Student: The target is an OmpR/PhoB-type domain-containing protein from Chloroflexota.

Target sequence: MMNEKIAKSPLSLRRSKVFTTSDGEVVIDLKRYRVTVRGEIVRLTPMEFRLLSALVRRAGQVVPHKTLLTEVWGPEYVDKTHYLKLYIRYLRRKIEKDPSKPRYILTKWGVGYYFKP

Starting binder: GEEEEEEELDKEFIKVNALYMEAMKAVRKYKKSGDKAALIKIVKKIYKELPPEYKQDFIKFVALLLAQ

Predicted complex (target, then binder):
């Protein structure tokens, strides 16, 4: 499968901007701002894509709430955890097969979120 | 064809993203200045420029930025 072209550290080579999940079902092209889910192109809004990008660049690592808020909205929004929860819900609706049982965009309660490769 | 259509949507997204960032800057400026008329003018301009599929999300996005 094409998954073997994606390194464990997605940006370690600086040339690879395409992620494919281990099951092959989700492909994220950071250069083209494009997400393919189970063979269908899924268009994200700008803030949805910014959030997904922040998680995917750190695939396998829990990204704290404050880090995500700062990167996606900016430092003046670091305490606006409601924004983050809302956009995680939007992302799950577009990417997960069952948003109530996420496989890719996961919660570490009290800490943050992570993208499972 | 199909590939050309997809490339046009990619270019469209870049433009849409820039419009969202412009709106975020406008809200930031409004919070410092209190100039609501300037904010409304910019938000209306962006709304008209956005492709239809982004308009509803854009309004929600701006409302979220303005909320406490």

All structures and binding effects here are predicted by computation, not measured in a laboratory.

What happens with the binder mutations D10N, L64I, L65F and A67I?

Tutor: The variant ranks far worse, so the starting binder remains the template. N10 gives up salt bridges to target R34 and R43 and rests against R32. I64 keeps its hold on target Y83, while I67 only grazes it. F65 adds target M47 and W73 to its Y77 contact, but binder M24 loses W73, perhaps displaced by the larger ring.

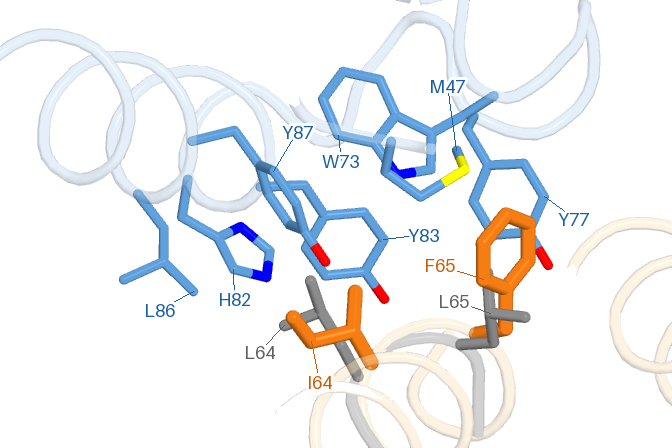
L65F and L64I near target W73, Y77 and Y83, with old side chains gray, new ones orange and target residues blue. These views use one predicted model apiece and draw its polar contacts as dashes; a bond that most other predictions lack is treated as absent in the text.

Student: And M21A, Y54H, L64R and L65F?

Tutor: This combination underperforms badly in silico, and no reliable binding arrangement emerges. The original residues lie against target R50, P46, Y83 and Y77, respectively. R64 brings positive charge to an aromatic patch on an arginine-rich target, a possible liability.

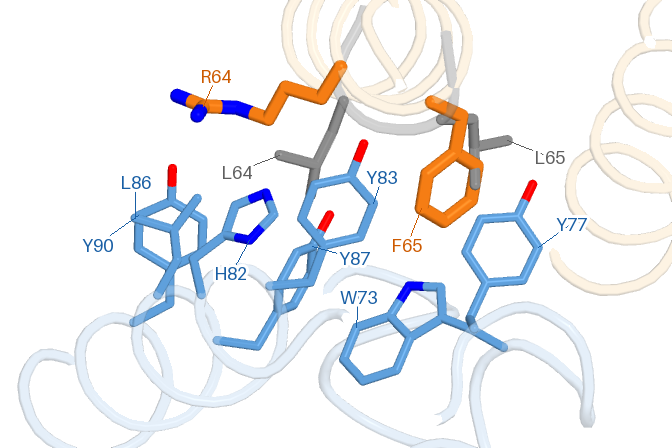
L64R and L65F near target W73, Y77 and Y83.

Student: What about N17T, Y20I, R28Q and L65S?

Tutor: The variant is predicted to bind much more weakly. Binder positions 17 and 20 leave target P46, position 28 loses its salt bridge to E76, and position 65 lets go of Y77. The binder docks differently, with T17 hydrogen bonding to target T36, which suggests that too little holds the original site.

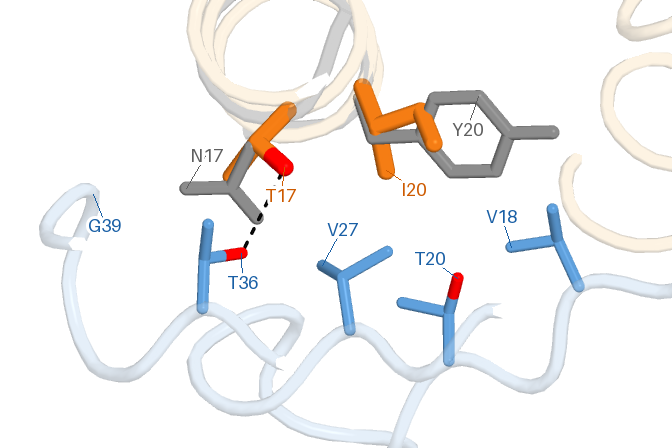
N17T and Y20I near target V18, V27 and T36, with the old binder laid onto the new pose.

Student: How do Y54I, D57Q, F61W and L65Y fare?

Tutor: They are predicted to be severely damaging, leaving the pose uncertain. In the template these third-helix residues cover target P46, T45, M47 and Y77. Larger rings at both 61 and 65 may crowd that surface.

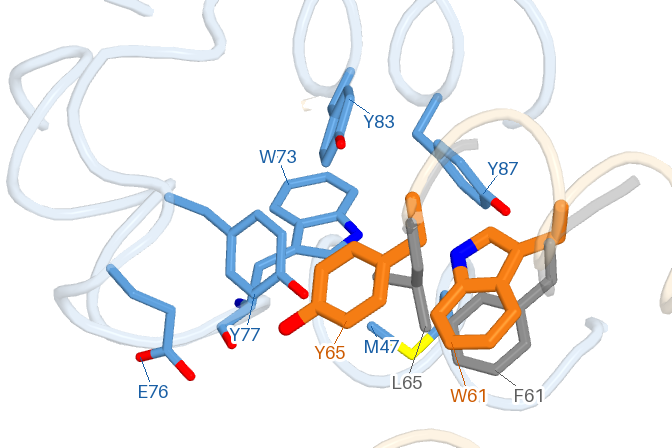
F61W and L65Y near target M47, W73 and Y77, with the variant laid onto the earlier pose.

Student: What do E6D, L9Q, F13Y and K31G do in the first helix?

Tutor: The ranking falls sharply, with no dependable pose. Binder L9 and K31 hardly reach the target, but E6 forms a salt bridge with target R34, and F13 nestles among Y33, T45, P46 and F49. A shorter acid might fall short, and an added hydroxyl might not fit that largely nonpolar niche.

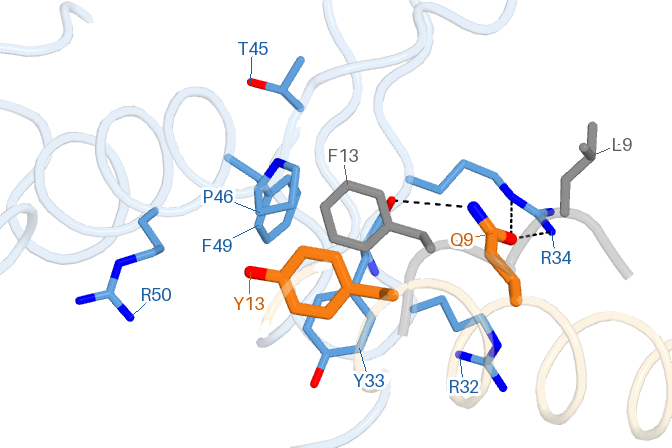
F13Y and L9Q near target Y33, P46 and F49.

Student: Next come Y20D, F61H, L64N and L65I.

Tutor: That variant underperforms in silico. D20 gains a salt bridge to target R50, N64 hydrogen bonds to Y83, and H61 and I65 retain M47 and Y77. However, the pose shifts, and binder F13 loses target T45. The new polar contacts may not repay the lost hydrophobic surface.

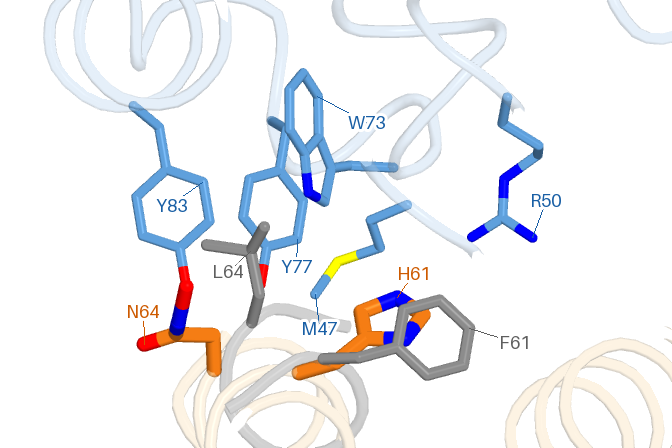
L64N and F61H near target M47, Y77 and Y83, with the old binder laid onto the new pose.

Student: Suppose the mutations are D10L, M21F, F61L and L64F.

Tutor: They are predicted to be tolerated, ranking about level, and the template stays. L10 trades its salt bridges for packing against target R32 and Y33. L61 keeps target M47, F64 extends from Y83 to L86 and Y87, and F21 largely withdraws from R50. The salt bridges at position 10 therefore look dispensable.

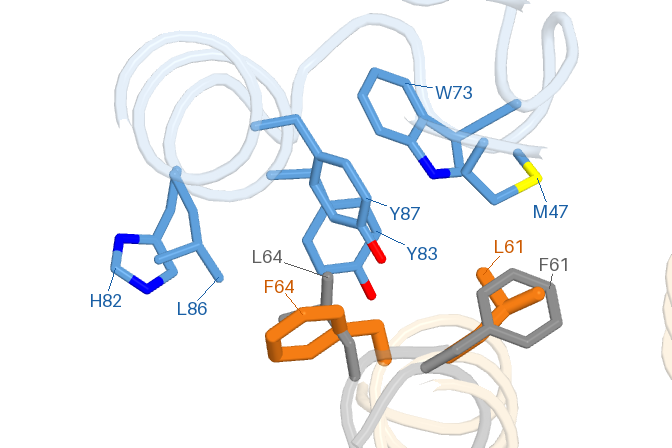
L64F and F61L near target M47, Y83, L86 and Y87.

Student: And M21F with R28Q, F61A and L64I?

Tutor: Predicted binding is much weaker. F21 loses target R50, Q28 loses E76, and binder M24 slips off W73, which I64 now touches along with Y83. A61 still meets target M47, but a methyl group probably covers it poorly compared with phenylalanine or leucine.

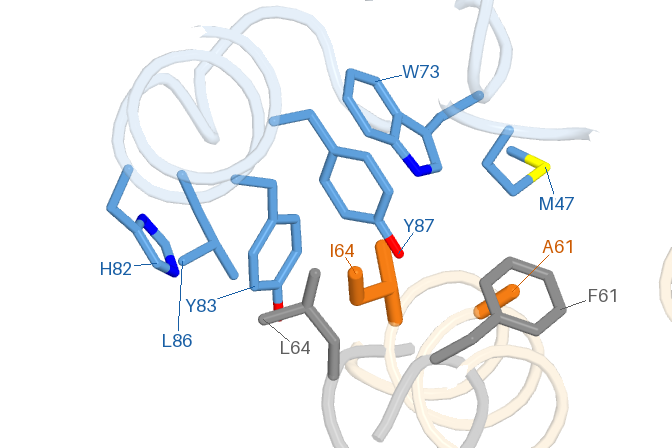
L64I and F61A near target M47, W73 and Y83.

Student: What comes of L9Y, D10V and M24L?

Tutor: This variant outperforms the starting binder in silico and becomes the template. Where L9 only brushed target R43, Y9 packs against R43 and Y33 and hydrogen bonds to the Y33 backbone. V10 exchanges its salt bridges for contact with target R32 and Y33, and binder E6 gains a salt bridge to R32. L24 moves from target M47 and W73 to Y77. Fuller coverage of Y33 is a plausible explanation, though no mutation is isolated.

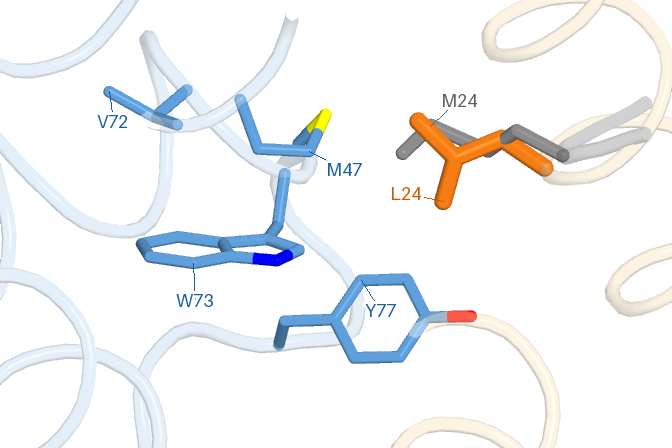
M24L near target M47, W73 and Y77.

Student: From there, what about Y9R, Y20Q, R28K and L65K?

Tutor: The result ranks far worse. R9 still hydrogen bonds to the target backbone but sits near the like-charged R34. Q20 scarcely reaches target P46, K28 loses E76, and K65 keeps Y77 but drops Y83. Binder I14, M21 and L24 lose packing too, so the interface appears to loosen broadly.

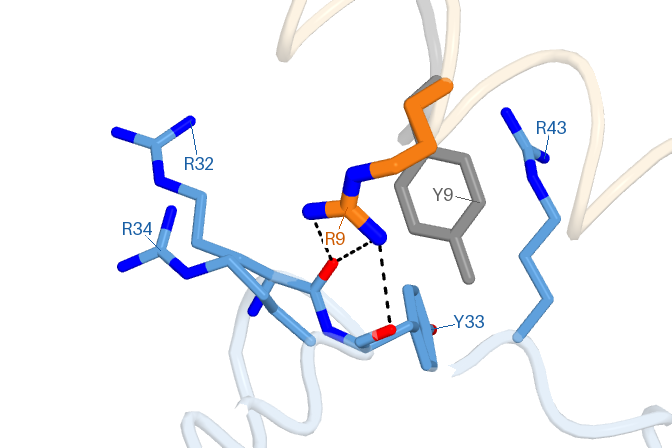
Y9R near target R32, Y33 and R34.

Student: How about N17D, Y20W, R28I and Q68D?

Tutor: The variant is predicted to bind more tightly, and it takes over as the template. D17 keeps target P46 and adds a salt bridge to R50. W20 spreads from P46 across target T45 and M47. I28 gives up the salt bridge but packs against target E76 and Y77. While Q68 only skimmed target K80, D68 hydrogen bonds to H82 and Y83. Acids suit this basic surface and tryptophan offers a broad face, so several mutations may contribute.

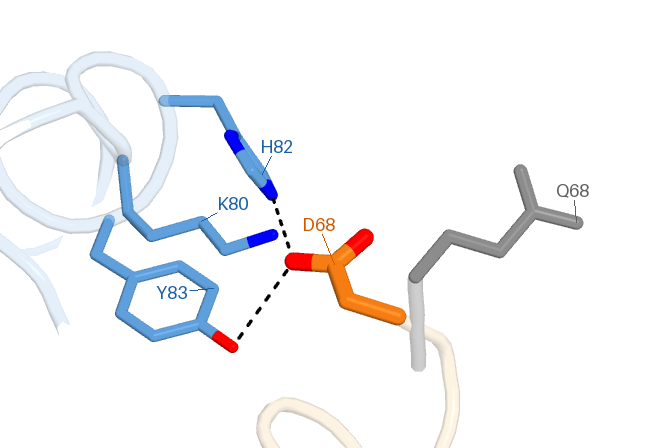
Q68D near target K80, H82 and Y83.

Student: What if that template takes Y9R, V16F and I28V?

Tutor: The ranking is essentially unchanged, so the template stands. R9 again hydrogen bonds to the backbone of target R32 and Y33, perhaps offsetting repulsion from R34. F16 has less contact with target P46 than valine, and V28 retains E76 and Y77. This suggests Y9R alone does not account for the earlier drop.

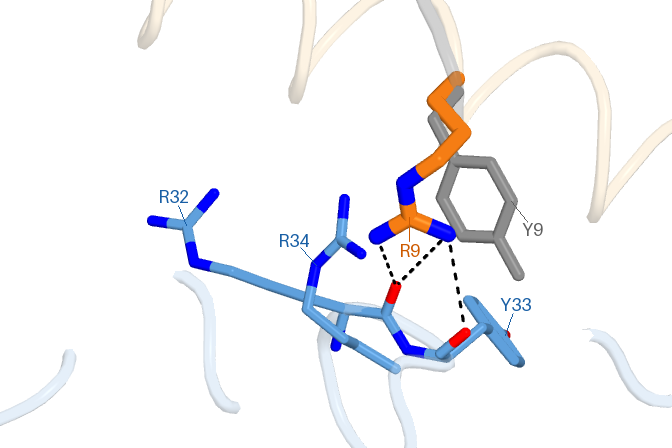
Y9R beside target R32, Y33 and R34.

Student: Now consider E6R, F13R, D57G and F61V.

Tutor: These are predicted to be highly damaging, and no convincing pose remains. Binder E6 and D57 had paired with target R32 and R43, while F13 and F61 covered its niche and M47. Removing acids and adding arginines probably invites repulsion, and glycine may also destabilize the helix.

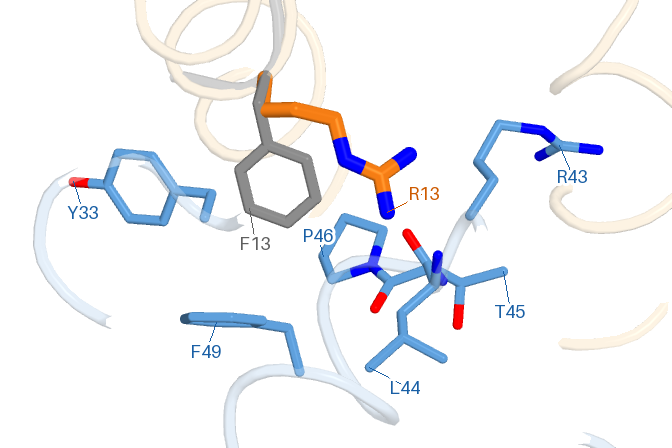
F13R near target Y33, T45 and F49, with the variant laid onto the earlier pose.

Student: What about D57T, L64K and L65V?

Tutor: Binding is predicted to weaken. T57 keeps target T45 but loses the salt bridge to R43, and binder E53 and Y54 stop packing against that arginine. K64 still lies along target Y83 and L86, whereas the shorter V65 keeps Y83 but misses Y77. Either loss could matter.

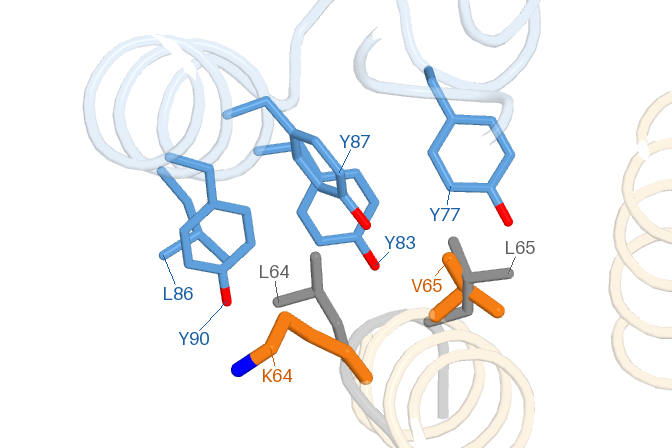
L64K and L65V near target Y77, Y83 and L86.

Student: And F13M, L24F, E53L and F61M?

Tutor: The variant underperforms by a wide margin in silico. M13 holds target Y33 but loses T45 and F49, and M61 leaves M47. F24 preserves the template's contacts with target W73 and Y77, while L53 stays against R43 without the backbone hydrogen bond. Flexible methionines seem poor stand-ins for these rings.

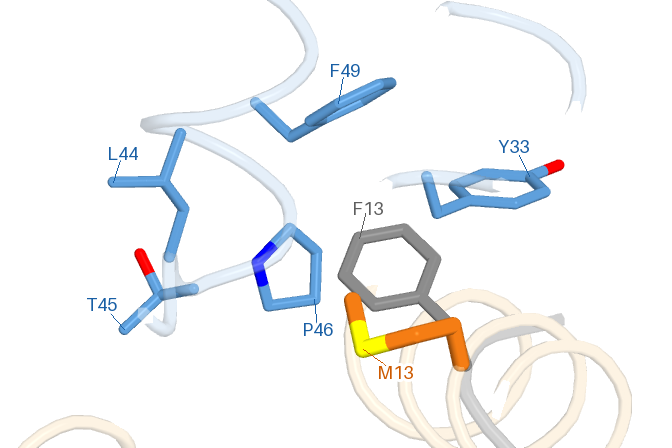
F13M near target Y33, T45 and F49.

Student: What follows from F13E, V27E and D57Y?

Tutor: It ranks far worse, with an unresolved pose. Binder V27 was only at the fringe of target Y77. E13, however, would put charge into the nonpolar niche, and Y57 cannot form a salt bridge with target R43. Acids apparently need specific partners, even on a basic target.

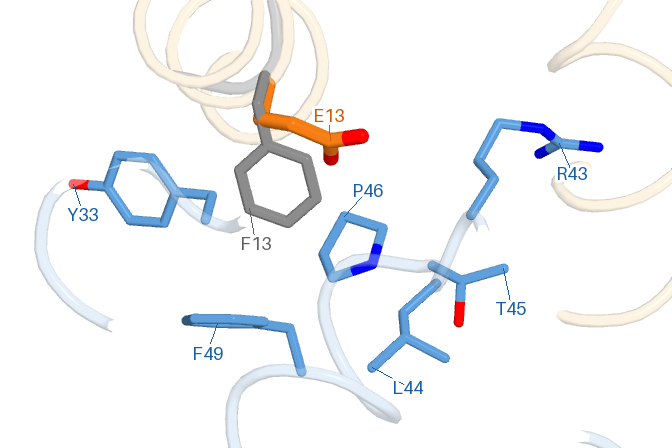
F13E near target Y33, T45 and F49, with the variant laid onto the earlier pose.

Student: How do F13L, L24A and I28L compare?

Tutor: They are predicted to weaken binding greatly. Like methionine, L13 reaches target Y33 but not T45 or F49. A24 loses target W73 and nearly all contact with Y77, while L28 keeps E76 and Y77. Binder E6 and Y9 also lose packing. Being hydrophobic seems insufficient without the right size and shape.

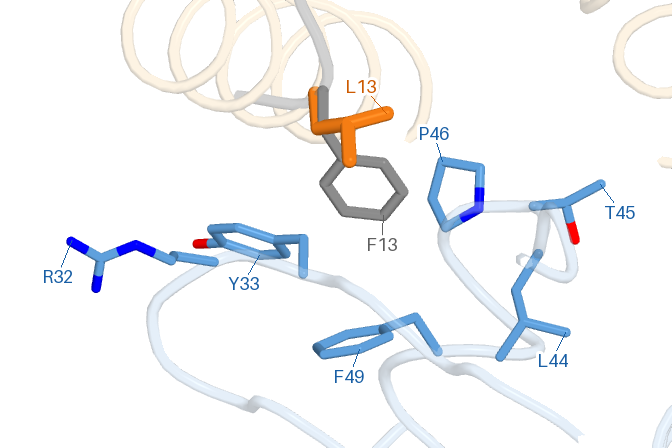
F13L near target Y33, T45 and F49.

Student: What about E6M, V10F, D17N and Y54Q?

Tutor: This one ranks worse. M6 and N17 forfeit salt bridges to target R32 and R50, and Q54 lets go of R43. F10 touches target R32 and Y33 as valine does, but binder Y9 loses Y33. The missing charge pairs may explain part of the decline.

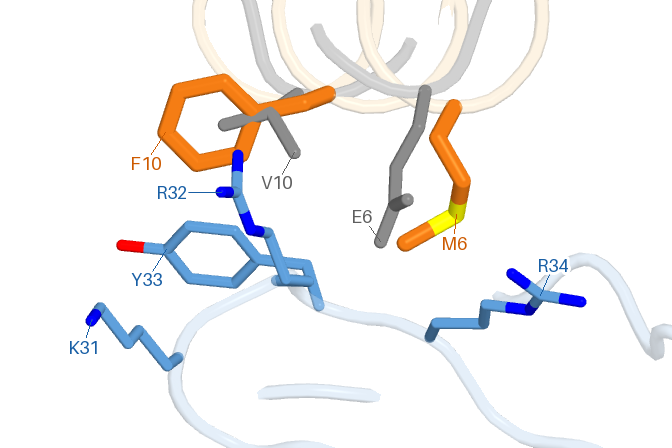
V10F and E6M near target R32, Y33 and R34.

Student: Which design is best overall?

Tutor: The template carrying L9Y, D10V, N17D, Y20W, M24L, R28I and Q68D. It ranks far better than the start, and its interface is confidently predicted.

Final binder: GEEEEEEEYVKEFIKVDALWMEALKAVIKYKKSGDKAALIKIVKKIYKELPPEYKQDFIKFVALLLAD

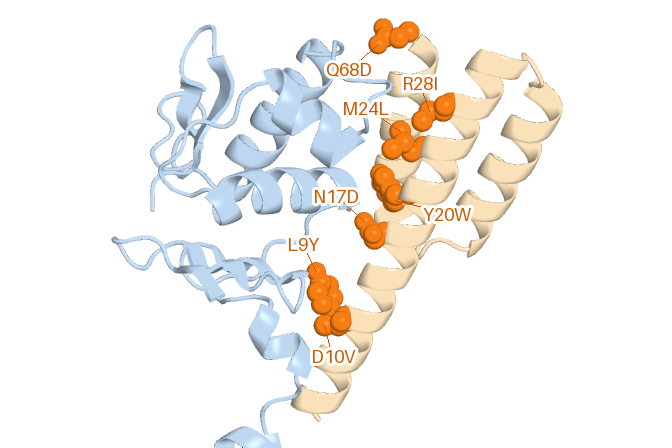
The whole final complex, with the target pale blue, the binder pale orange and side chains that differ from the start as orange spheres.

Student: What does this target want from a binder?

Tutor: The predictions favor hydrophobic coverage flanked by well-placed acids, although mutations always come in groups, so individual roles remain inferences. Binder F13 looks central, filling the niche at target Y33, T45 and F49; every variant replacing it ranks far worse. Beside it, the predictions favor Y9 and a nonpolar residue at 10 against target Y33, and a broad ring at 20 over P46 and M47.

Further along, the favored binder has nonpolar side chains at 24 and 28 against target Y77, phenylalanine or perhaps leucine at 61 on M47, and leucine or perhaps phenylalanine at 64 on Y83. Leucine looks safest at 65, since every variant changing it ranks lower. Binder acids at 6, 17 and 57 pair with target R32, R50 and R43, and D68 hydrogen bonds to H82 and Y83.

The predictions argue against removing those acids, shrinking 24 or 61 to alanine, or putting charge into the hydrophobic contacts at 13, 64 and 65.